The site on this ANTAR domain-containing protein posed a mixed chemical problem: aliphatic side chains lay among histidines, charged groups and exposed loop backbone. A binder had to cover nonpolar surface while accommodating the polar groups beside it.

Target sequence: MDDRVTELGNLRSDNTHLHETMRSGAVVDHAIAVVVALGQLAPEQAEHILQELARHTGIKLRHVAQLLIEWTRTGRLCADLRTELDRQLAGHTKSPQVGV

Starting nanobody (VHH), numbered sequentially like the target rather than by an antibody scheme: EVQLVESGGGLVQPGGSLRLSCAASGRTSSIAVMAWYRQAPGKGRELVAGITSDGSTLYADSVKGRFTISRDNAKNTLYLQMNSLRPEDTAVYYCAAAYYYGDLEELGDEDFWDYWGQGTLVTVSS

This is the structural model for those sequences.
């Protein structure tokens, strides 16, 4: 049987997976930047908030990221996610973390 | 949190009909897409049908023309009308929901979905 046909099929499959991974990572990075701007946070803190949004809501991280990005364009964010985002931002801003 | 509860499963003869329901409860106001999956004994889960909030639908080839998916947005309830049932339709049927979708191809990926129900058994047997 033609090994080149099999090898080409494998390469196409690998390329599709790599492309999906890069696209997903870019979406999450964009959402991290949104959270950085919202809370005036370090990127590591913003990434943690994004992960906590996903954990607390049960929504996949990629979907949370997409929803946040769309919010910057439309001004609309579902109430469940907005409430959790506001709580997370309050926990990571100057006021509660200075320990006064 | 969203909870999905399936109902309407049971035993039915070949050629018969059955209607499944999936009630979504909790914070459901922004569910963008819902679907029915099924898992036959010893097999993986497979997409049966999906429906978006704007009404676009997708069906597996094996159920086209026999099954109809529908959604009552006011009640946050998903339905599956199953007609002309066959023994190979025997499976546990699961409801799934997600808060976002980019395109209909994503509905076939099990890892796409945000929430799953616990399933309802459909047995098609004489």
């Amino acid at each position: 049987m033609d090994d080149r046909v099999t090898e080409l099929g494998n390469l196409r499959s690998d390329n599709t997976h790599l492309h999906e991974t890069m696209r997903s990572g870019a979406v999450v990075d964009h959402a991290i930047a949104v959270v950085v701007a919202l809370g005036q946070l370090a990127p590591e803190q913003a990434e943690h908030i994004l992960q906590e949004l996903a954990r607390h809501t049960g929504i996949k991280l990629r979907h949370v990221a997409q929803l946040l990005i769309e919010w910057t364009r439309t001004g609309r964010l579902c109430a469940d996610l907005r409430t959790e985002l506001d709580r997370q931002l309050a926990g990571h801003t100057k006021s509660p973390q200075v320990g006064v | 949190e969203v909870q999905l509860v399936e109902s309407g499963g049971g035993l039915v003869q070949p050629g018969g009909s059955l209607r499944l329901s999936c009630a979504a409860s909790g914070r459901t106001s922004s569910i963008a897409v819902m679907a029915w999956y099924r898992q036959a004994p010893g097999k993986g889960r497979e997409l049966v049908a999906g429906i978006t909030s704007d009404g676009s639908t997708l069906y597996a080839d094996s159920v086209k023309g026999r099954f109809t998916i529908s959604r009552d947005n006011a009640k946050n309830t998903l339905y599956l009308q199953m007609n002309s049932l066959r023994p190979e339709d025997t499976a546990v049927y699961y409801c799934a929901a997600a808060y976002y979708y980019g395109d209909l191809e994503e509905l076939g990926d099990e890892d796409f979905w945000d929430y799953w129900g616990q399933g309802t058994l459909v047995t098609v047997s004489s």

All structures and binding effects described here were predicted by computation, and none was measured.

Round 1 introduced Ala98Thr in the binder's third complementarity-determining loop, CDR3, where alanine had grazed target His63. Computed binding went down, and the starting sequence remained the working design. The variant could not be placed reliably, possibly because a branched side chain needed more room.

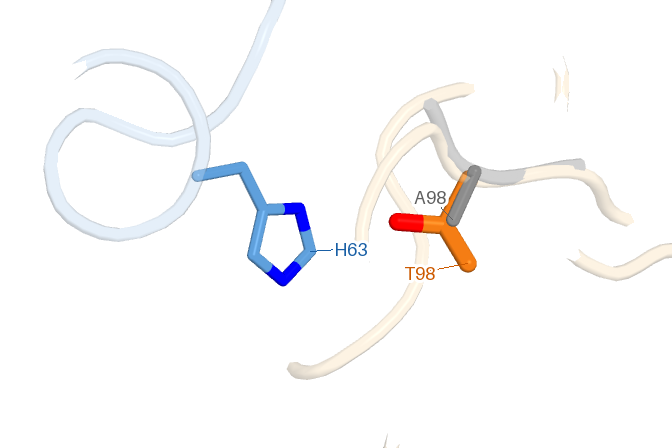
Ala98Thr overlaid on the earlier pose near target His63, with the old side chain gray, the new one orange and target residues blue. Here and below, any dashes link polar atoms that lie close in one sampled model; the discussion ignores those that don't recur across predictions.

Round 2 combined Tyr99His/Asp114Ser in CDR3. Tyr99 had rested against target Ile59 and Cys78 and hydrogen-bonded to Asp80, while Asp114 had contacted target Ile59 and hydrogen-bonded to His63 and the Lys60 backbone. Predicted binding was greatly reduced, and the pair was dropped. No dependable complex emerged, and the loss could not be assigned to either mutation.

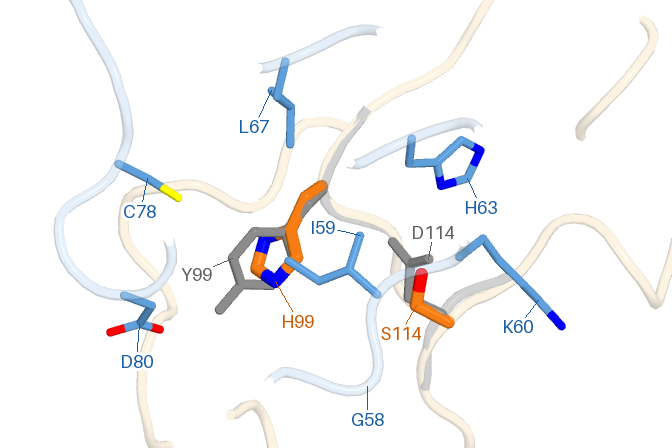
Tyr99His/Asp114Ser overlaid on the earlier pose, with target Ile59, Lys60, His63, Cys78 and Asp80.

In round 3, Asp111Pro replaced a CDR3 residue that had only brushed target Lys60. The mutation lowered computed binding and was discarded. Its binding geometry was uncertain. So faint a contact explained little, but proline may have constrained the loop unfavorably.

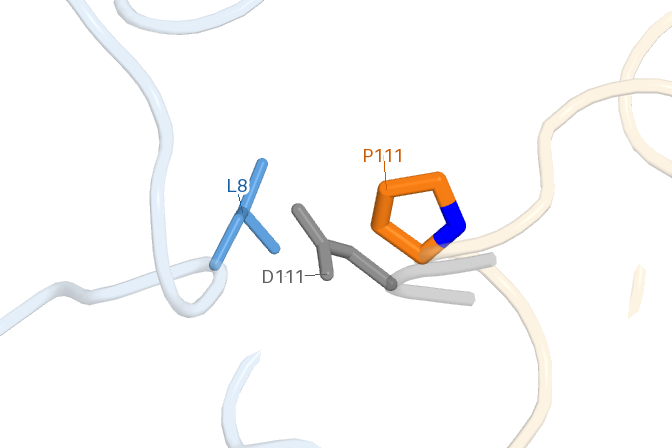
Asp111Pro shown with target Leu8.

Round 4 tested Asp114His alone, replacing the hydrogen-bond partner of target His63 and the Lys60 backbone. Computed binding fell sharply, so aspartate stayed. No reliable arrangement was found. A compact carboxylate probably accepted these bonds in a geometry that an imidazole ring could not reproduce.

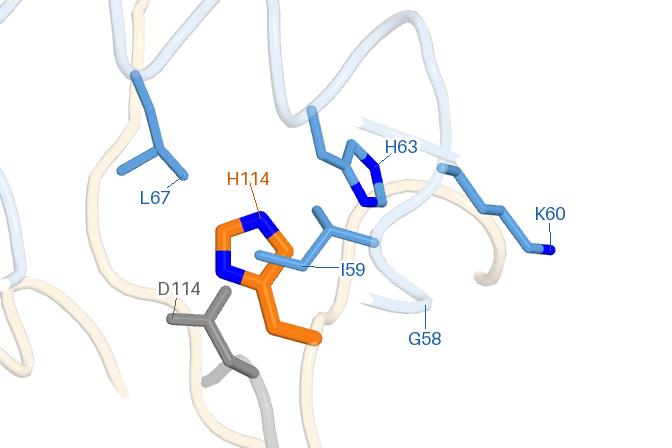
Asp114His with target Gly58, Ile59, Lys60 and His63.

Round 5 paired Tyr99Phe/Gly102Glu in CDR3. Tyrosine had engaged target Ile59, Cys78 and Asp80, whereas glycine had no lasting partner. Predicted binding was improved, and both mutations entered the working design. Phe99 kept the contact with target Ile59, and Glu102 lightly touched target Gln66. The hydrogen bond to target Asp80 thus appeared dispensable, although this round did not separate the two mutations.

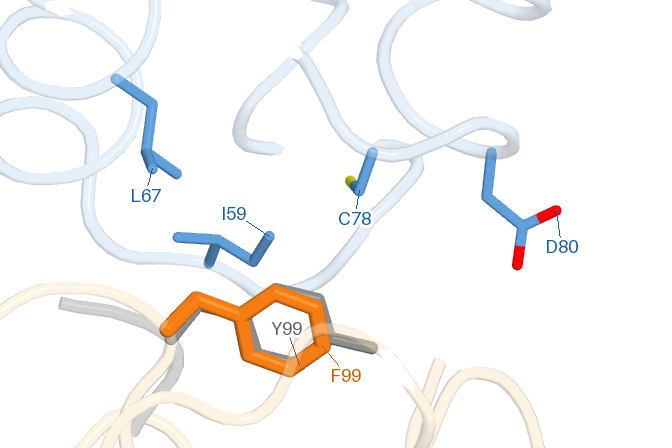
Tyr99Phe with target Ile59, Leu67, Cys78 and Asp80.

Round 6 made Asp114Tyr, where aspartate had lain against target Ile59 and His63 and bonded to His63 and the Lys60 backbone. A large drop in computed binding followed, and the mutation was rejected. The variant lacked a credible placement, consistent with a bulky, neutral ring fitting poorly where a small anion had sat.

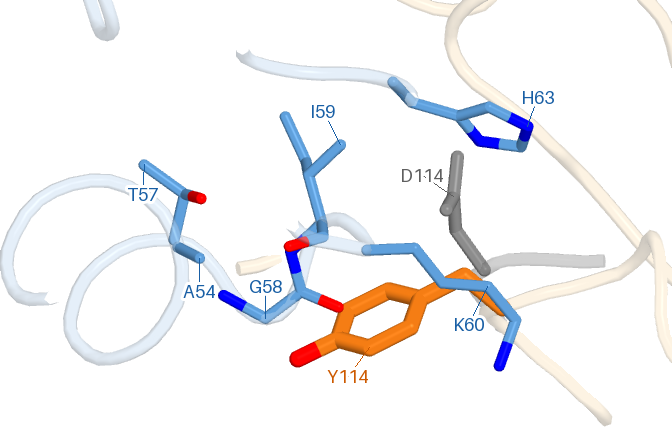
Tyr114 from the Asp114Tyr variant overlaid on the earlier pose, with target Thr57, Gly58, Ile59, Lys60 and His63.

In round 7, Phe112Leu removed a CDR3 ring that had leaned on target His63. Predicted binding was essentially unchanged, and the working design kept phenylalanine. Leucine made only glancing contacts with target Lys60, Arg62 and His63, suggesting that close aromatic packing here contributed little.

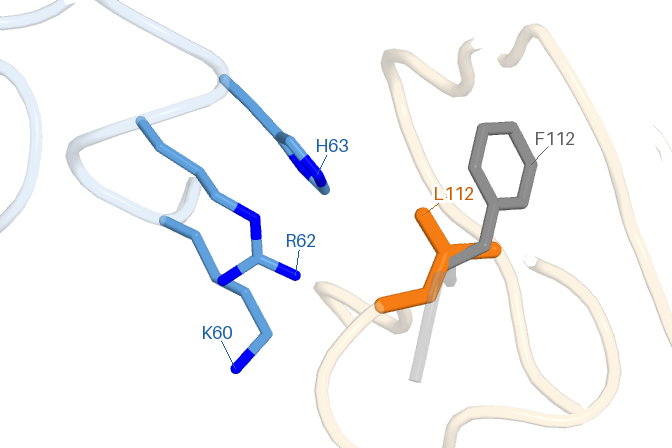
Phe112Leu with target Lys60, Arg62 and His63.

Round 8 introduced Phe99Tyr/Glu106Leu in CDR3. Phe99 had contacted target Ile59, and Glu106 had no consistent contact. Computed binding went down, and neither mutation was kept. Tyr99 reached target Ile59 and Cys78, while Leu106 found no steady partner. These contacts did not explain the decline, which could have come from the restored hydroxyl or the lost charge.

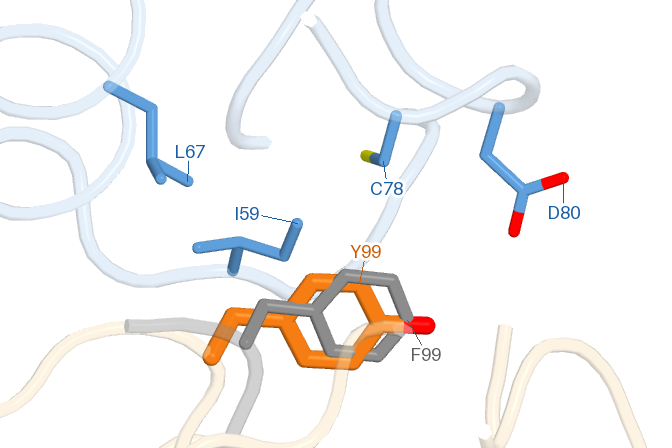
Phe99Tyr with target Ile59, Leu67, Cys78 and Asp80.

Round 9 changed two other CDR3 aromatics through Tyr100Leu/Trp113Thr. Tyr100 had stretched across His63, Gln66 and Leu67 on a target helix, and Trp113 had skimmed target Lys60. Predicted binding was severely reduced, and the variant was set aside. No trustworthy complex was obtained. Lost helix coverage, lost support for the loop from tryptophan, or both could have been responsible.

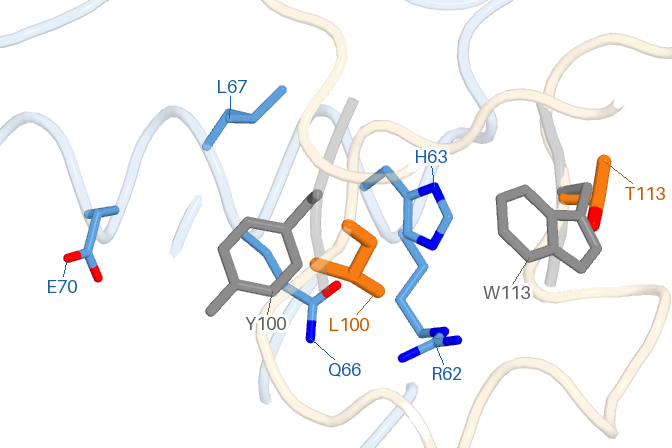
Tyr100Leu/Trp113Thr overlaid on the earlier pose, with target Arg62, His63, Gln66, Leu67 and Glu70.

Round 10 applied Tyr100Ser/Phe112Asn to two rings that had shared target His63, with the tyrosine also covering target Gln66 and Leu67. Computed binding declined, leaving the working design as it was. Ser100 contacted target His63 and Gln66 and hydrogen-bonded to the latter, Asn112 bonded to target Arg62, and both used their backbones to bond to His63. Binder Glu102 gained a bond to target Gln66, but binder Ser30 and Tyr115 lost their packing against target Cys78 and Gly58, respectively. The new hydrogen bonds, which had to compete with water, apparently did not repay the lost packing.

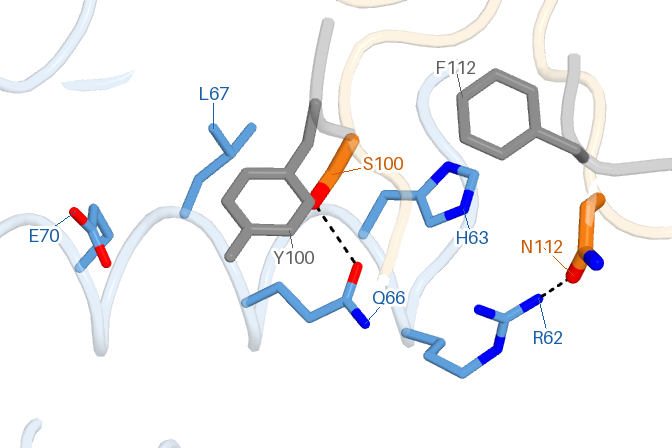
Tyr100Ser/Phe112Asn with target Arg62, His63, Gln66 and Leu67.

In round 11, Tyr100Arg/Asp114Ser altered both the ring on the target helix and the carboxylate bonded to target Lys60 and His63. Computed binding went down steeply, and the pair was not retained. The binder could not be positioned with confidence. This fitted the earlier losses on replacing Asp114, though arginine may also have contributed.

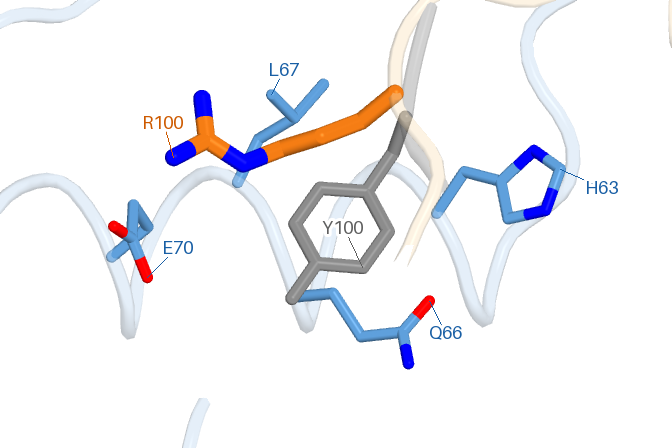
Tyr100Arg overlaid on the earlier pose, with target His63, Gln66, Leu67 and Glu70.

Round 12 placed Ser30Leu in CDR1, where serine had sat against target Cys78. Predicted binding was much reduced, and serine remained. Leucine still contacted Cys78, as binder Phe99 now did, and binder Glu106 formed a salt bridge with target Arg62, but binder Tyr115 lost contact with target Gly58. The larger side chain may have shifted the binder into a less favorable seating.

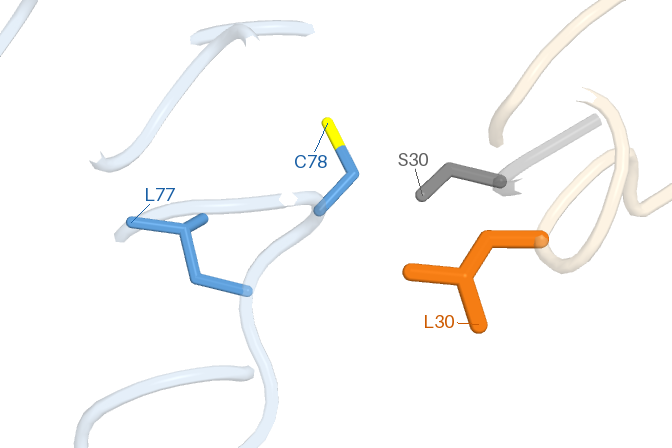
Ser30Leu with target Leu77 and Cys78.

Round 13 tested Tyr115Phe in CDR3. Tyrosine had hydrogen-bonded to the backbone of target Thr57 and covered Gly58 and Ile59 in the adjoining loop. Computed binding went up, and the variant became the working design. Phe115 preserved both packing contacts without the hydrogen bond. The hydroxyl may have cost more to strip of water than its bond returned.

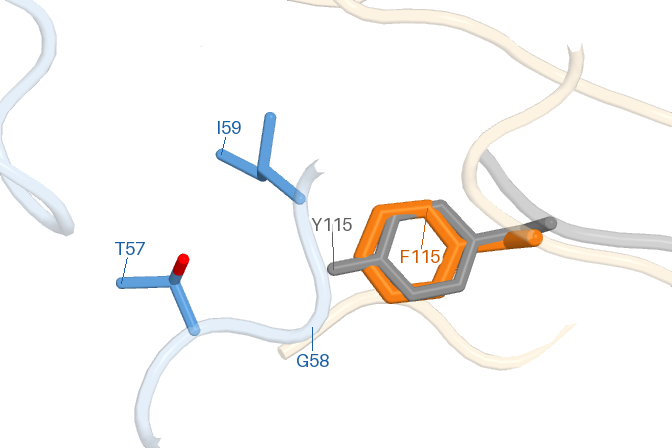
Tyr115Phe with target Thr57, Gly58 and Ile59.

Round 14 brought Phe99His/Glu102Pro. In the updated working design, Phe99 had contacted target Ile59 and Cys78, and Glu102 had formed a salt bridge with target Arg23. The pair caused a large reduction in predicted binding and was discarded. No reliable structure resulted. A more polar ring, loss of the salt bridge and a stiffer backbone were all plausible causes.

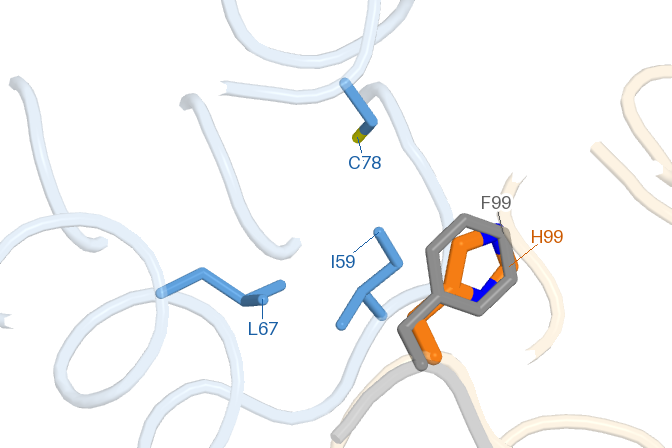
Phe99His with target Ile59, Leu67 and Cys78.

Round 15 made Phe99Tyr alone, adding a hydroxyl to the ring that had lain on target Ile59 and Cys78. Predicted binding was reduced, so phenylalanine was retained. Tyr99 kept both contacts and bonded to target Asp80, but binder Phe115 lost its packing against target Ile59. This isolated a preference for phenylalanine, perhaps because the hydroxyl was costly to bury or disturbed how the two rings shared Ile59.

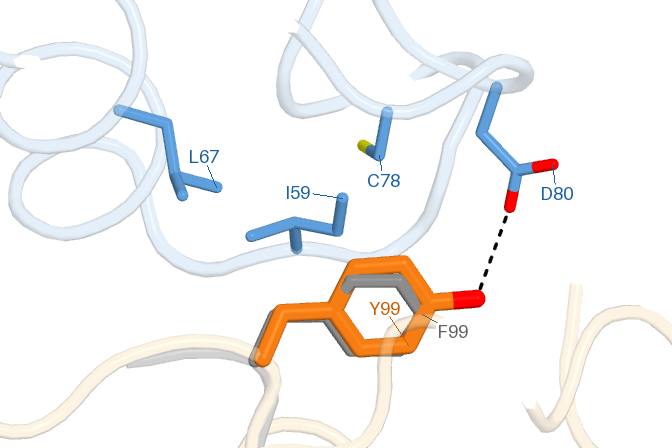
Phe99Tyr beside target Ile59, Leu67, Cys78 and Asp80.

Round 16 combined Ser30Gly/Phe112Leu, at positions that had contacted target Cys78 and His63, respectively. Computed binding rose, and both mutations were carried forward. Gly30 only grazed target Cys78, Leu112 lightly touched target Lys60 and His63, and Arg27 in the binder's CDR1 lost its salt bridge with target Asp80. These looser contacts did not explain the gain. Because Phe112Leu alone had been neutral in an earlier background, glycine was the likelier contributor, and relief of crowding would also fit the result with leucine at position 30.

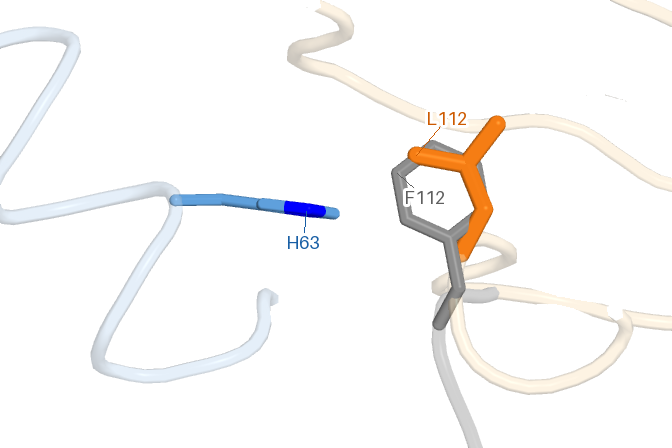
Phe112Leu with target His63.

This last working design was the best overall, with predicted binding greatly improved over the start and a confidently modelled interface. It carried Ser30Gly/Tyr99Phe/Gly102Glu/Phe112Leu/Tyr115Phe.

Final sequence: EVQLVESGGGLVQPGGSLRLSCAASGRTSGIAVMAWYRQAPGKGRELVAGITSDGSTLYADSVKGRFTISRDNAKNTLYLQMNSLRPEDTAVYYCAAAFYYEDLEELGDEDLWDFWGQGTLVTVSS

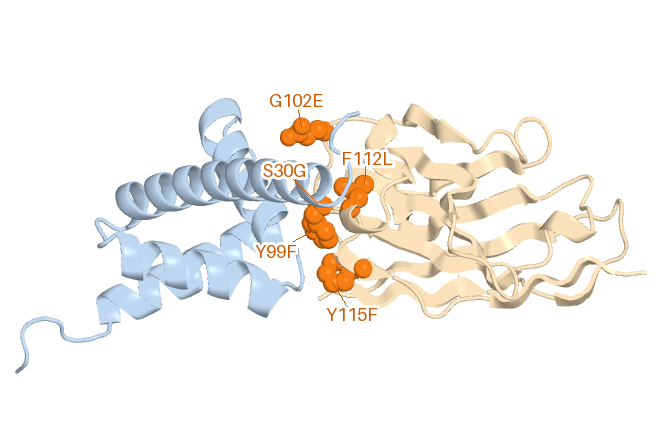
The whole final complex, with the target pale blue, the binder pale orange and side chains that differ from the start as orange spheres.

Overall, the predictions favored a CDR3 that combined one small acidic anchor with aromatic packing. Binder Asp114 bonded to target His63 and the Lys60 backbone, and every variant lacking it lost much computed binding. Phenylalanine was preferred to tyrosine at binder positions 99 and 115, around target Ile59. Binder Tyr100 covered target His63, Gln66, Leu67 and Glu70 and appeared worth keeping, although it was never mutated alone. In CDR1, Arg27 contacted target Asp80 and bonded to the His56 backbone but went untested, while position 30 favored a very small residue beside target Cys78. Binder position 112 accepted leucine or phenylalanine, and the separate value of Glu102 remained unknown. The predictions argued against bulk at binder position 30, threonine at 98, proline at 111, and trading nonpolar packing for additional hydrogen bonds.